Researcher: The target is a bacterial high-potential iron-sulfur protein: MTKHTADTNRRRFIKLTVTGLAAAPLANAMFSGSAEAADMVSESEPTAVALKYKMDATKAPERKDKSAFCNNCSLYTGKPGDANGPCTVFGGKLVSSKGWCASWVKKA

The starting nanobody, numbered sequentially along its chain, is: QVQLVESGGGLVQAGGSLRLSCAASGRTSSIYFMGWFRRAPGKEREFVATIFWSNGSAFYTDSVKGRFTISRDHAKNTVSLQMNSLRPEDTAVYYCAASLTAQLHLDPSGDWYWGQGTRVTVSA

Modelled complex:
């Protein structure tokens, strides 16, 4: 049984659920990249879940204004032509310029 | 430099309702979020609900969704928490919180201004 160099920095999670739930010992994979200054917002992080953020605004079921995107939000501080840019509500982390969240406010 | 005054706490039986209210004064034009945290006996403060002041969008922790409703009176700088279907595990000191920054923090380590708290006790 070859347990090789596994797992000194890894978070444990339960392995006995369906693979899509990711609660199993398959989590031998290394987690990295958390130190970047301009990380992308994950749709699964708590603030993104709370704000109903989607990287693709067309997949946001609570979005009522079909013209509302991050790139025309007053909290977006990136350039309109960029694929991604910083958003104030996420502490300057990057959002998709074509995304949306429930804190959207039309840019004046 | 926002002052927050809470009201509405008390003792209620399980299944009952209470309505908490919080009035803000001071630099209220700078408010981005108002909401509620709670601290149960022996636990840390935890997020309950917040409302984005500009558009009224409401956000809840999972354990209260469908039972609690946060609302705002923008003109009076007042936030309210209607708490229905209360359970003994909802027993806590409830704190009004306000953020003057646009960044949303779902934990007490953010730059929140706090009220003094109002006690809610839900008896079995």
């Amino acid at each position: 049984m070859t347990k090789h160099t596994a797992d000194t920095n890894r978070r444990r999670f339960i392995k006995l659920t369906v693979t899509g739930l990711a609660a199993a010992p398959l989590a031998n994979a290394m987690f990295s990249g958390s130190a970047e200054a301009a990380d992308m917002v994950s749709e699964s992080e708590p603030t993104a879940v709370a704000l109903k953020y989607k990287m693709d605004a067309t997949k946001a079921p609570e979005r009522k204004d079909k013209s509302a995107f991050c790139n025309n939000c007053s909290l977006y501080t990136g350039k309109p032509g960029d694929a991604n840019g910083p958003c104030t509500v996420f502490g300057g982390k990057l959002v998709s310029s074509k995304g949306w969240c429930a804190s959207w406010v039309k840019k004046a | 430099q926002v002052q927050l005054v809470e009201s509405g706490g008390g003792l209620v039986q399980a299944g009952g309702s209470l309505r908490l209210s919080c009035a803000a004064s001071g630099r209220t034009s700078s408010i981005y979020f108002m909401g509620w945290f709670r601290r149960a006996p022996g636990k840390e403060r935890e997020f309950v609900a917040t409302i984005f002041w500009s558009n009224g969008s409401a956000f809840y922790t999972d354990s209260v969704k469908g039972r609690f409703t946060i609302s705002r009176d923008h003109a009076k700088n007042t936030v309210s928490l209607q708490m229905n279907s209360l359970r003994p595990e909802d027993t806590a000191v409830y704190y009004c919180a306000a953020s003057l920054t646009a960044q949303l923090h779902l934990d007490p380590s953010g730059d929140w201004y706090w009220g003094q708290g109002t006690r809610v006790t839900v008896s079995a």

Modeller: All structures and changes in binding here come from computation, not measurement.

Researcher: What does p.Ala102Lys do? This alanine, in the binder's CDR3, rests against target Thr88.

Modeller: Predicted affinity decreases, so the starting design remains the incumbent. The mutant has no reliable pose, but a long, charged side chain may fit poorly beside that threonine.

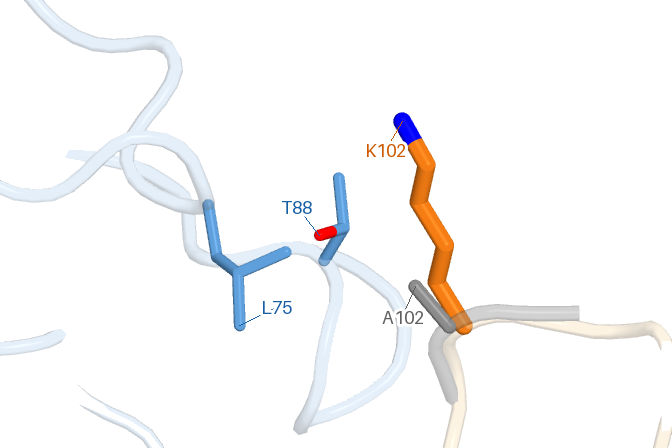
Binder p.Ala102Lys near target Leu75 and Thr88, with the old side chain gray, the new one orange and target residues blue. The close-ups each come from a single predicted structure, whose polar contacts are dashed; the discussion ignores those that don't recur across predictions.

Researcher: In CDR2, binder Phe52 lies against target Ser103 and Val105. How does p.Phe52Tyr fare?

Modeller: It underperforms badly in silico and cannot be placed with confidence. Tyrosine adds only a hydroxyl, which suggests little tolerance here for extra length or polarity.

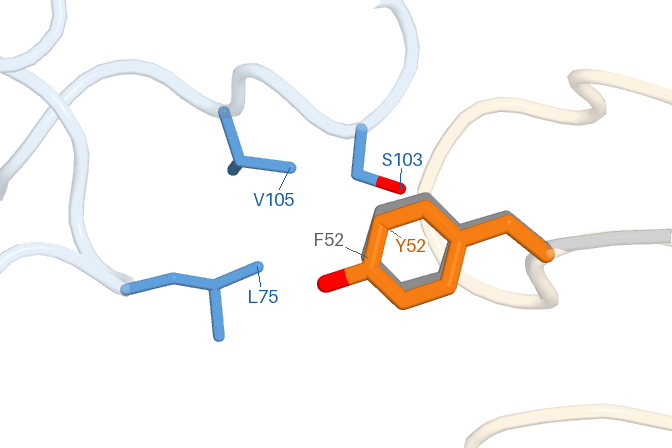
Binder p.Phe52Tyr with target Leu75, Ser103 and Val105.

Researcher: And p.Phe52Arg, replacing the ring that meets those same two residues?

Modeller: Predicted affinity decreases sharply. No dependable pose emerges; burying a charge where a hydrophobic ring sat is probably costly.

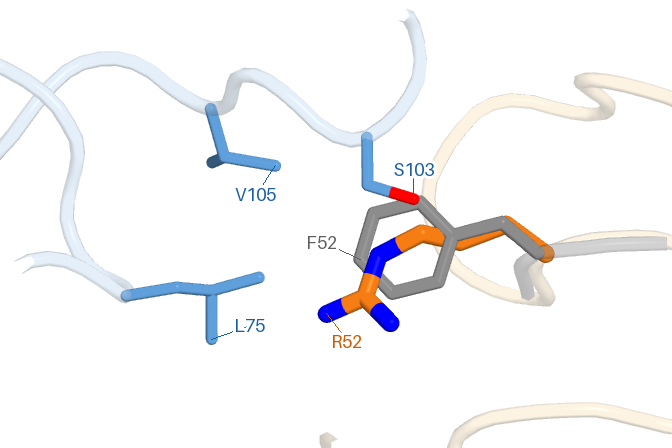
Binder p.Phe52Arg overlaid on the earlier pose, with target Leu75, Ser103 and Val105.

Researcher: Binder Asn55, also in CDR2, hydrogen-bonds to the backbone of target Ala102 and Trp104. What about p.Asn55Phe?

Modeller: That mutant falls far below the incumbent in silico. Its placement is uncertain, but a phenyl ring cannot make the amide's hydrogen bonds, which likely matters.

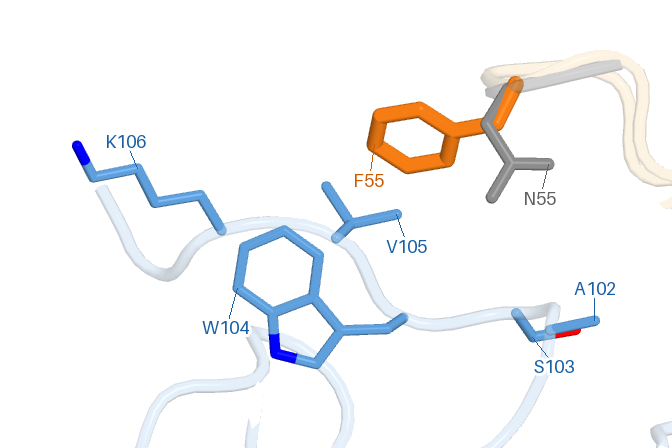
Binder p.Asn55Phe overlaid on the earlier pose, with target Ala102 through Lys106.

Researcher: What happens with p.Phe52Ile, at the binder position touching target Ser103 and Val105?

Modeller: Predicted affinity increases, and this becomes the incumbent. The pose shifts, and Ile52 sits against target Leu51 and Ala102. The backbone of binder Ala58 gains a hydrogen bond to target Lys52, and binder Phe59 trades target Leu51 for Val49. Binder Asn55 loses its bond to target Trp104, as does binder Ser57 to target Ala102. A compact, branched hydrophobe may let CDR2 settle better beside the target's helix.

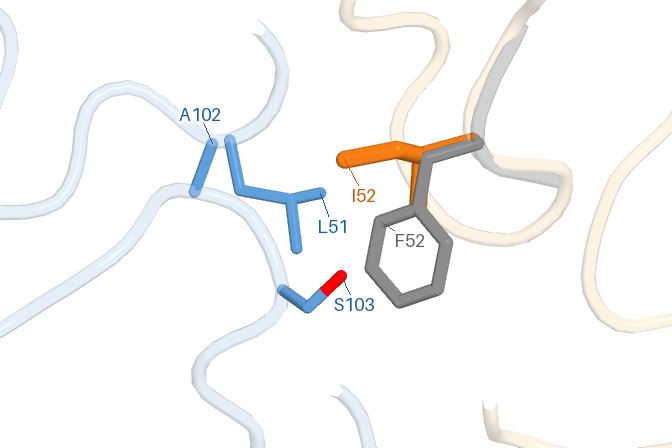
Binder p.Phe52Ile, with the old binder overlaid on the new pose, near target Leu51, Ala102 and Ser103.

Researcher: With Ile52 carried forward, binder Phe59 in CDR2 covers target Val49 and Ala50. What does p.Phe59Leu give?

Modeller: A large decrease in predicted affinity. The binder moves and Leu59 meets target Leu51. Binder Asn55 regains its bond to target Trp104, but binder Ile52 leaves target Leu51 and binder Ala58 loses target Lys52. The broad ring seems to hold the loop in register against the helix.

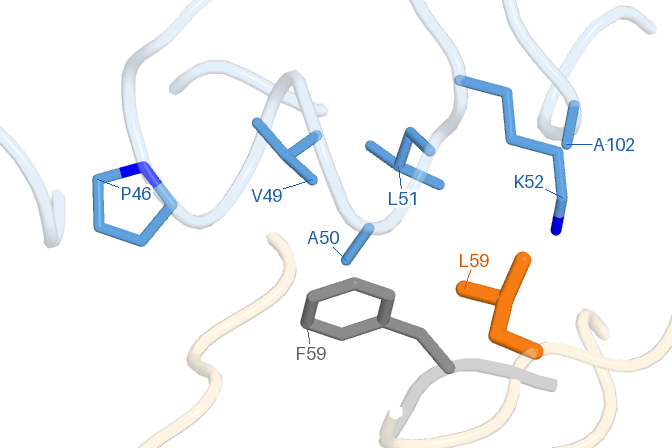
Binder p.Phe59Leu with target Val49, Ala50, Leu51 and Lys52.

Researcher: Binder Ile52 contacts target Leu51 and Ala102. How does its isomer do, in p.Ile52Leu?

Modeller: It underperforms by a wide margin in silico, with no trustworthy pose. Size and hydrophobicity hardly change, so shape is the likely cause: leucine branches one carbon farther from the backbone.

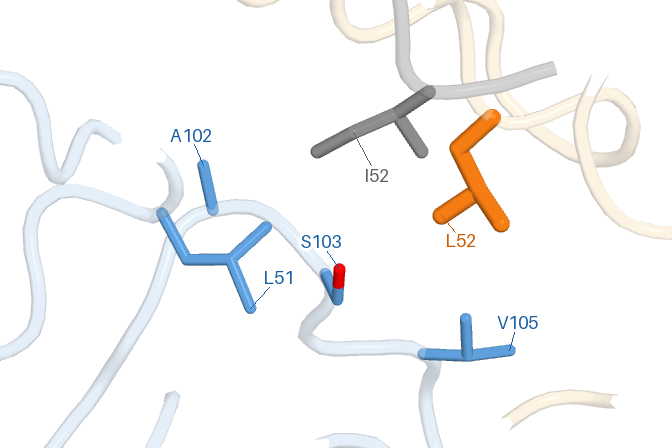
Binder p.Ile52Leu with target Leu51, Ala102, Ser103 and Val105.

Researcher: Binder Ser57 in CDR2 only grazes target Lys52 and Ala102. What about p.Ser57Leu?

Modeller: Predicted affinity decreases steeply. Leu57 does press against target Ala102, but binder Ala58 loses its bond to target Lys52, and binder Phe59 comes off target Val49. The added bulk apparently buys a local contact at its neighbours' expense.

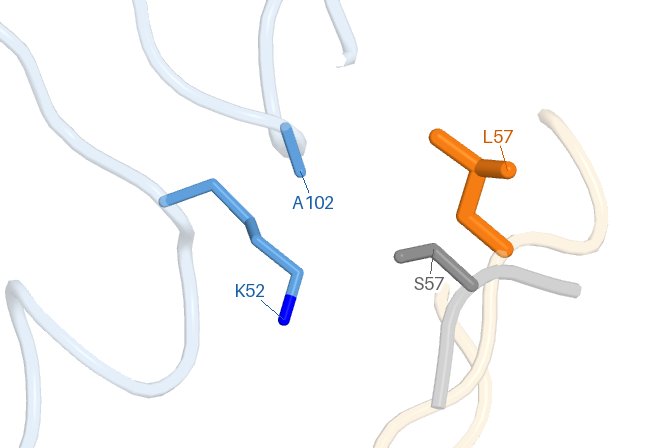
Binder p.Ser57Leu with target Lys52 and Ala102.

Researcher: Binder Ser109 in CDR3 has no consistent contact with the target. What follows from p.Ser109Tyr?

Modeller: The mutant outperforms the incumbent in silico and replaces it. Tyr109 makes no lasting contact either, although binder Ser57 gains a hydrogen bond to target Lys52. The effect may be indirect; the contacts do not show how tyrosine produces it.

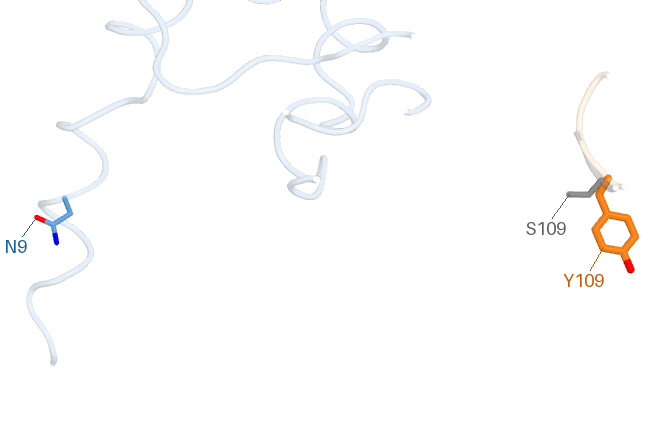
Binder p.Ser109Tyr with target Asn9.

Researcher: The incumbent now carries Ile52 and Tyr109. Its CDR3 residue Leu104 leans on target Leu51 and shares a backbone-to-backbone hydrogen bond with target Val89. How does p.Leu104Asn compare?

Modeller: Predicted affinity decreases greatly, and the pose is unresolved. Asparagine could still offer the same backbone bond, so the likelier problem is a polar amide replacing a hydrophobic contact.

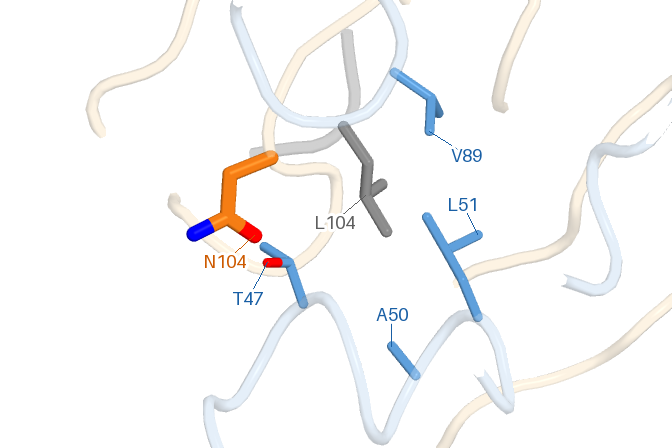
Binder p.Leu104Asn overlaid on the earlier pose, with target Thr47, Ala50, Leu51 and Val89.

Researcher: What about p.Ile52Pro, where the binder's isoleucine meets target Leu51 and Ala102?

Modeller: In silico, it underperforms severely and finds no convincing placement. Proline removes a backbone NH and restricts the chain, which may distort the start of CDR2.

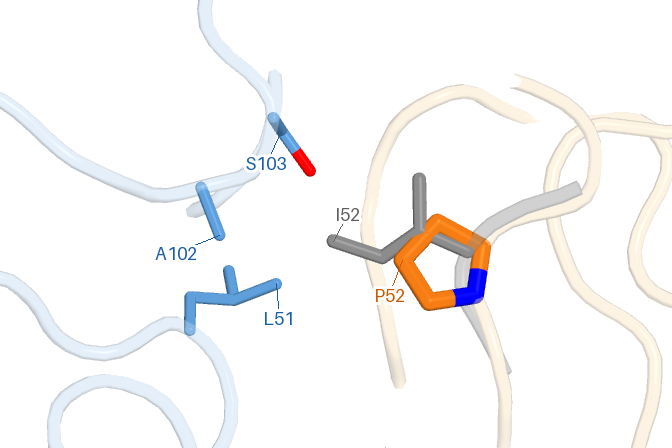
Binder p.Ile52Pro overlaid on the earlier pose, with target Leu51, Ala102 and Ser103.

Researcher: Binder Gln103 in CDR3 lies against target Gly91. What does p.Gln103Asn do?

Modeller: It brings a large decrease in predicted affinity, without a reliable pose. The amide is retained on a side chain one carbon shorter, so reach may be what this contact needs.

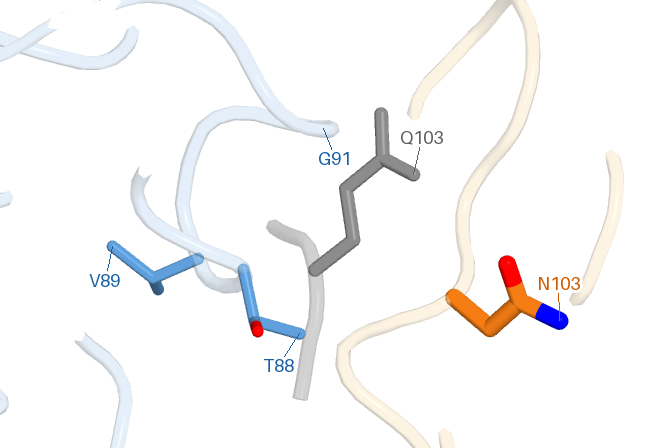
Binder p.Gln103Asn overlaid on the earlier pose, with target Thr88, Val89 and Gly91.

Researcher: And p.Ile52Met, changing the binder side chain that sits on target Leu51 and Ala102?

Modeller: This mutant heavily underperforms in silico. Met52 touches target Ser103 instead. Binder Leu104 picks up target Thr47, but binder Ser57 and Ala58 both lose their hydrogen bonds to target Lys52. A longer, flexible chain probably cannot seat the loop as isoleucine does.

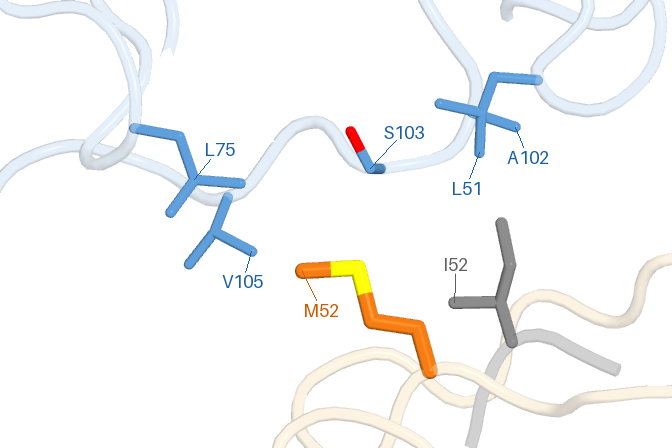
Binder p.Ile52Met with target Leu51, Ala102, Ser103 and Val105.

Researcher: Binder Ala102 now just brushes target Leu75, Thr88 and Val89. How does p.Ala102Gly fare?

Modeller: Predicted affinity decreases sharply, and the binder cannot be confidently positioned. Such light contacts hardly explain so large a loss; glycine may make CDR3 too flexible.

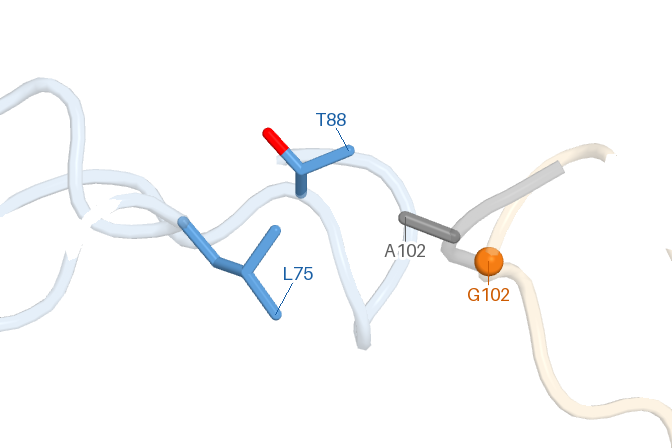
Binder p.Ala102Gly overlaid on the earlier pose, with target Leu75 and Thr88.

Researcher: What about p.Ala102Met, at that same lightly touching alanine?

Modeller: It underperforms greatly in silico. Met102 rests on target Thr88, but the pose changes and binder Ser57 loses its bond to target Lys52. Taken with lysine and glycine, this suggests the position suits a small side chain, though it still needs one.

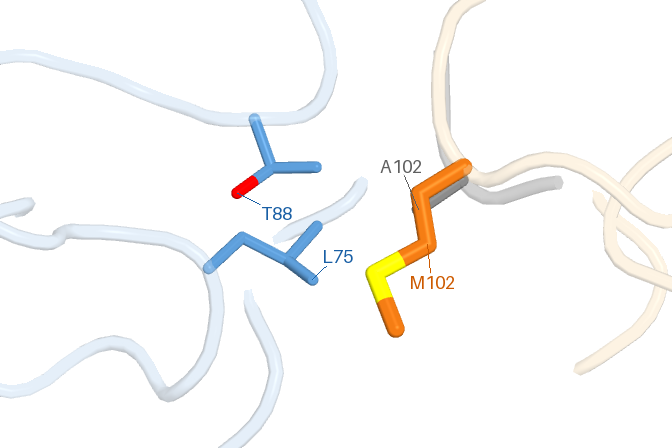
Binder p.Ala102Met with target Leu75 and Thr88.

Researcher: Binder Asn55 retains its hydrogen bond to the backbone of target Ala102. What does p.Asn55Arg give?

Modeller: A steep decrease in predicted affinity, with no settled pose. Arginine can donate hydrogen bonds but, like phenylalanine, is much larger than asparagine. A short polar group probably fits best this close to the target's backbone.

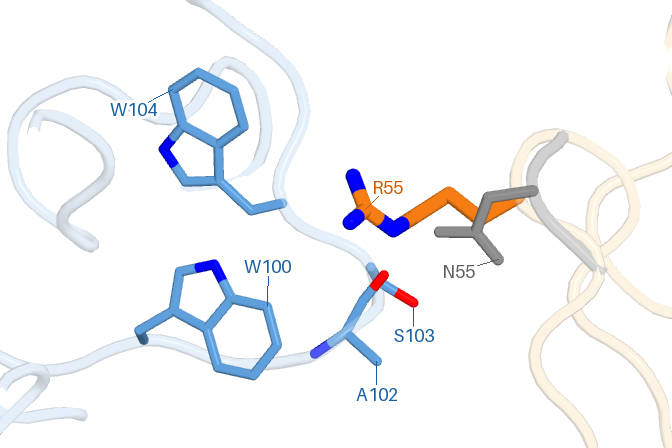
Binder p.Asn55Arg overlaid on the earlier pose, with target Trp100, Ala102, Ser103 and Trp104.

Researcher: Which design is best overall?

Modeller: The one carrying p.Phe52Ile/p.Ser109Tyr: QVQLVESGGGLVQAGGSLRLSCAASGRTSSIYFMGWFRRAPGKEREFVATIIWSNGSAFYTDSVKGRFTISRDHAKNTVSLQMNSLRPEDTAVYYCAASLTAQLHLDPYGDWYWGQGTRVTVSA

It far outperforms the starting nanobody in silico, and its interface is predicted with moderate confidence.

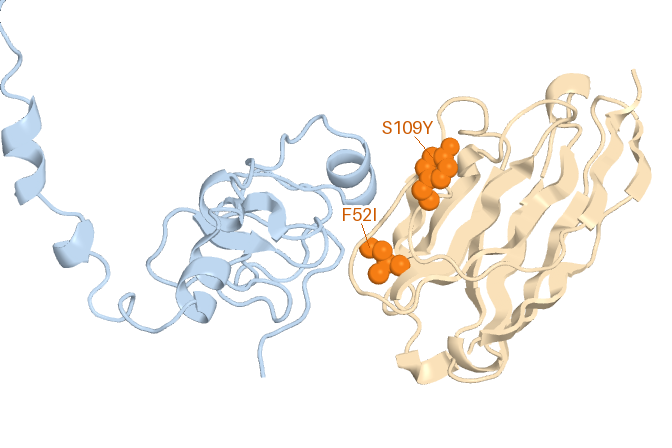
The whole final complex, with the target pale blue, the binder pale orange and the p.Phe52Ile/p.Ser109Tyr side chains as orange spheres.

Researcher: What does this target want from a binder?

Modeller: The predictions favor closely fitted hydrophobic side chains on the target's helical patch from Pro46 to Leu51. The binder supplies beta-branched Ile52, aromatic Phe59 and aliphatic Leu104. Binder Leu106 also covers this patch, and binder Phe33 meets target Val89, though neither is varied here.

Around that core, they favor short polar residues and backbone hydrogen bonds: binder Asn55 to the backbone of target Ala102, binder Ser57 and the Ala58 backbone to target Lys52, and the binder's Leu104 backbone to target Val89. In CDR3 they prefer small Ala102, the reach of Gln103 toward target Gly91, and Tyr109, for unclear reasons.

They disfavor added bulk at binder positions 55, 57 and 102, polar replacements at 52 and 104, and glycine at 102 or proline at 52. Mutants that lose hydrogen bonds to target Lys52 also fare poorly. Even conservative swaps, such as leucine at binder position 52 or asparagine at 103, carry a large predicted cost, so exact shape appears to matter as much as chemical class.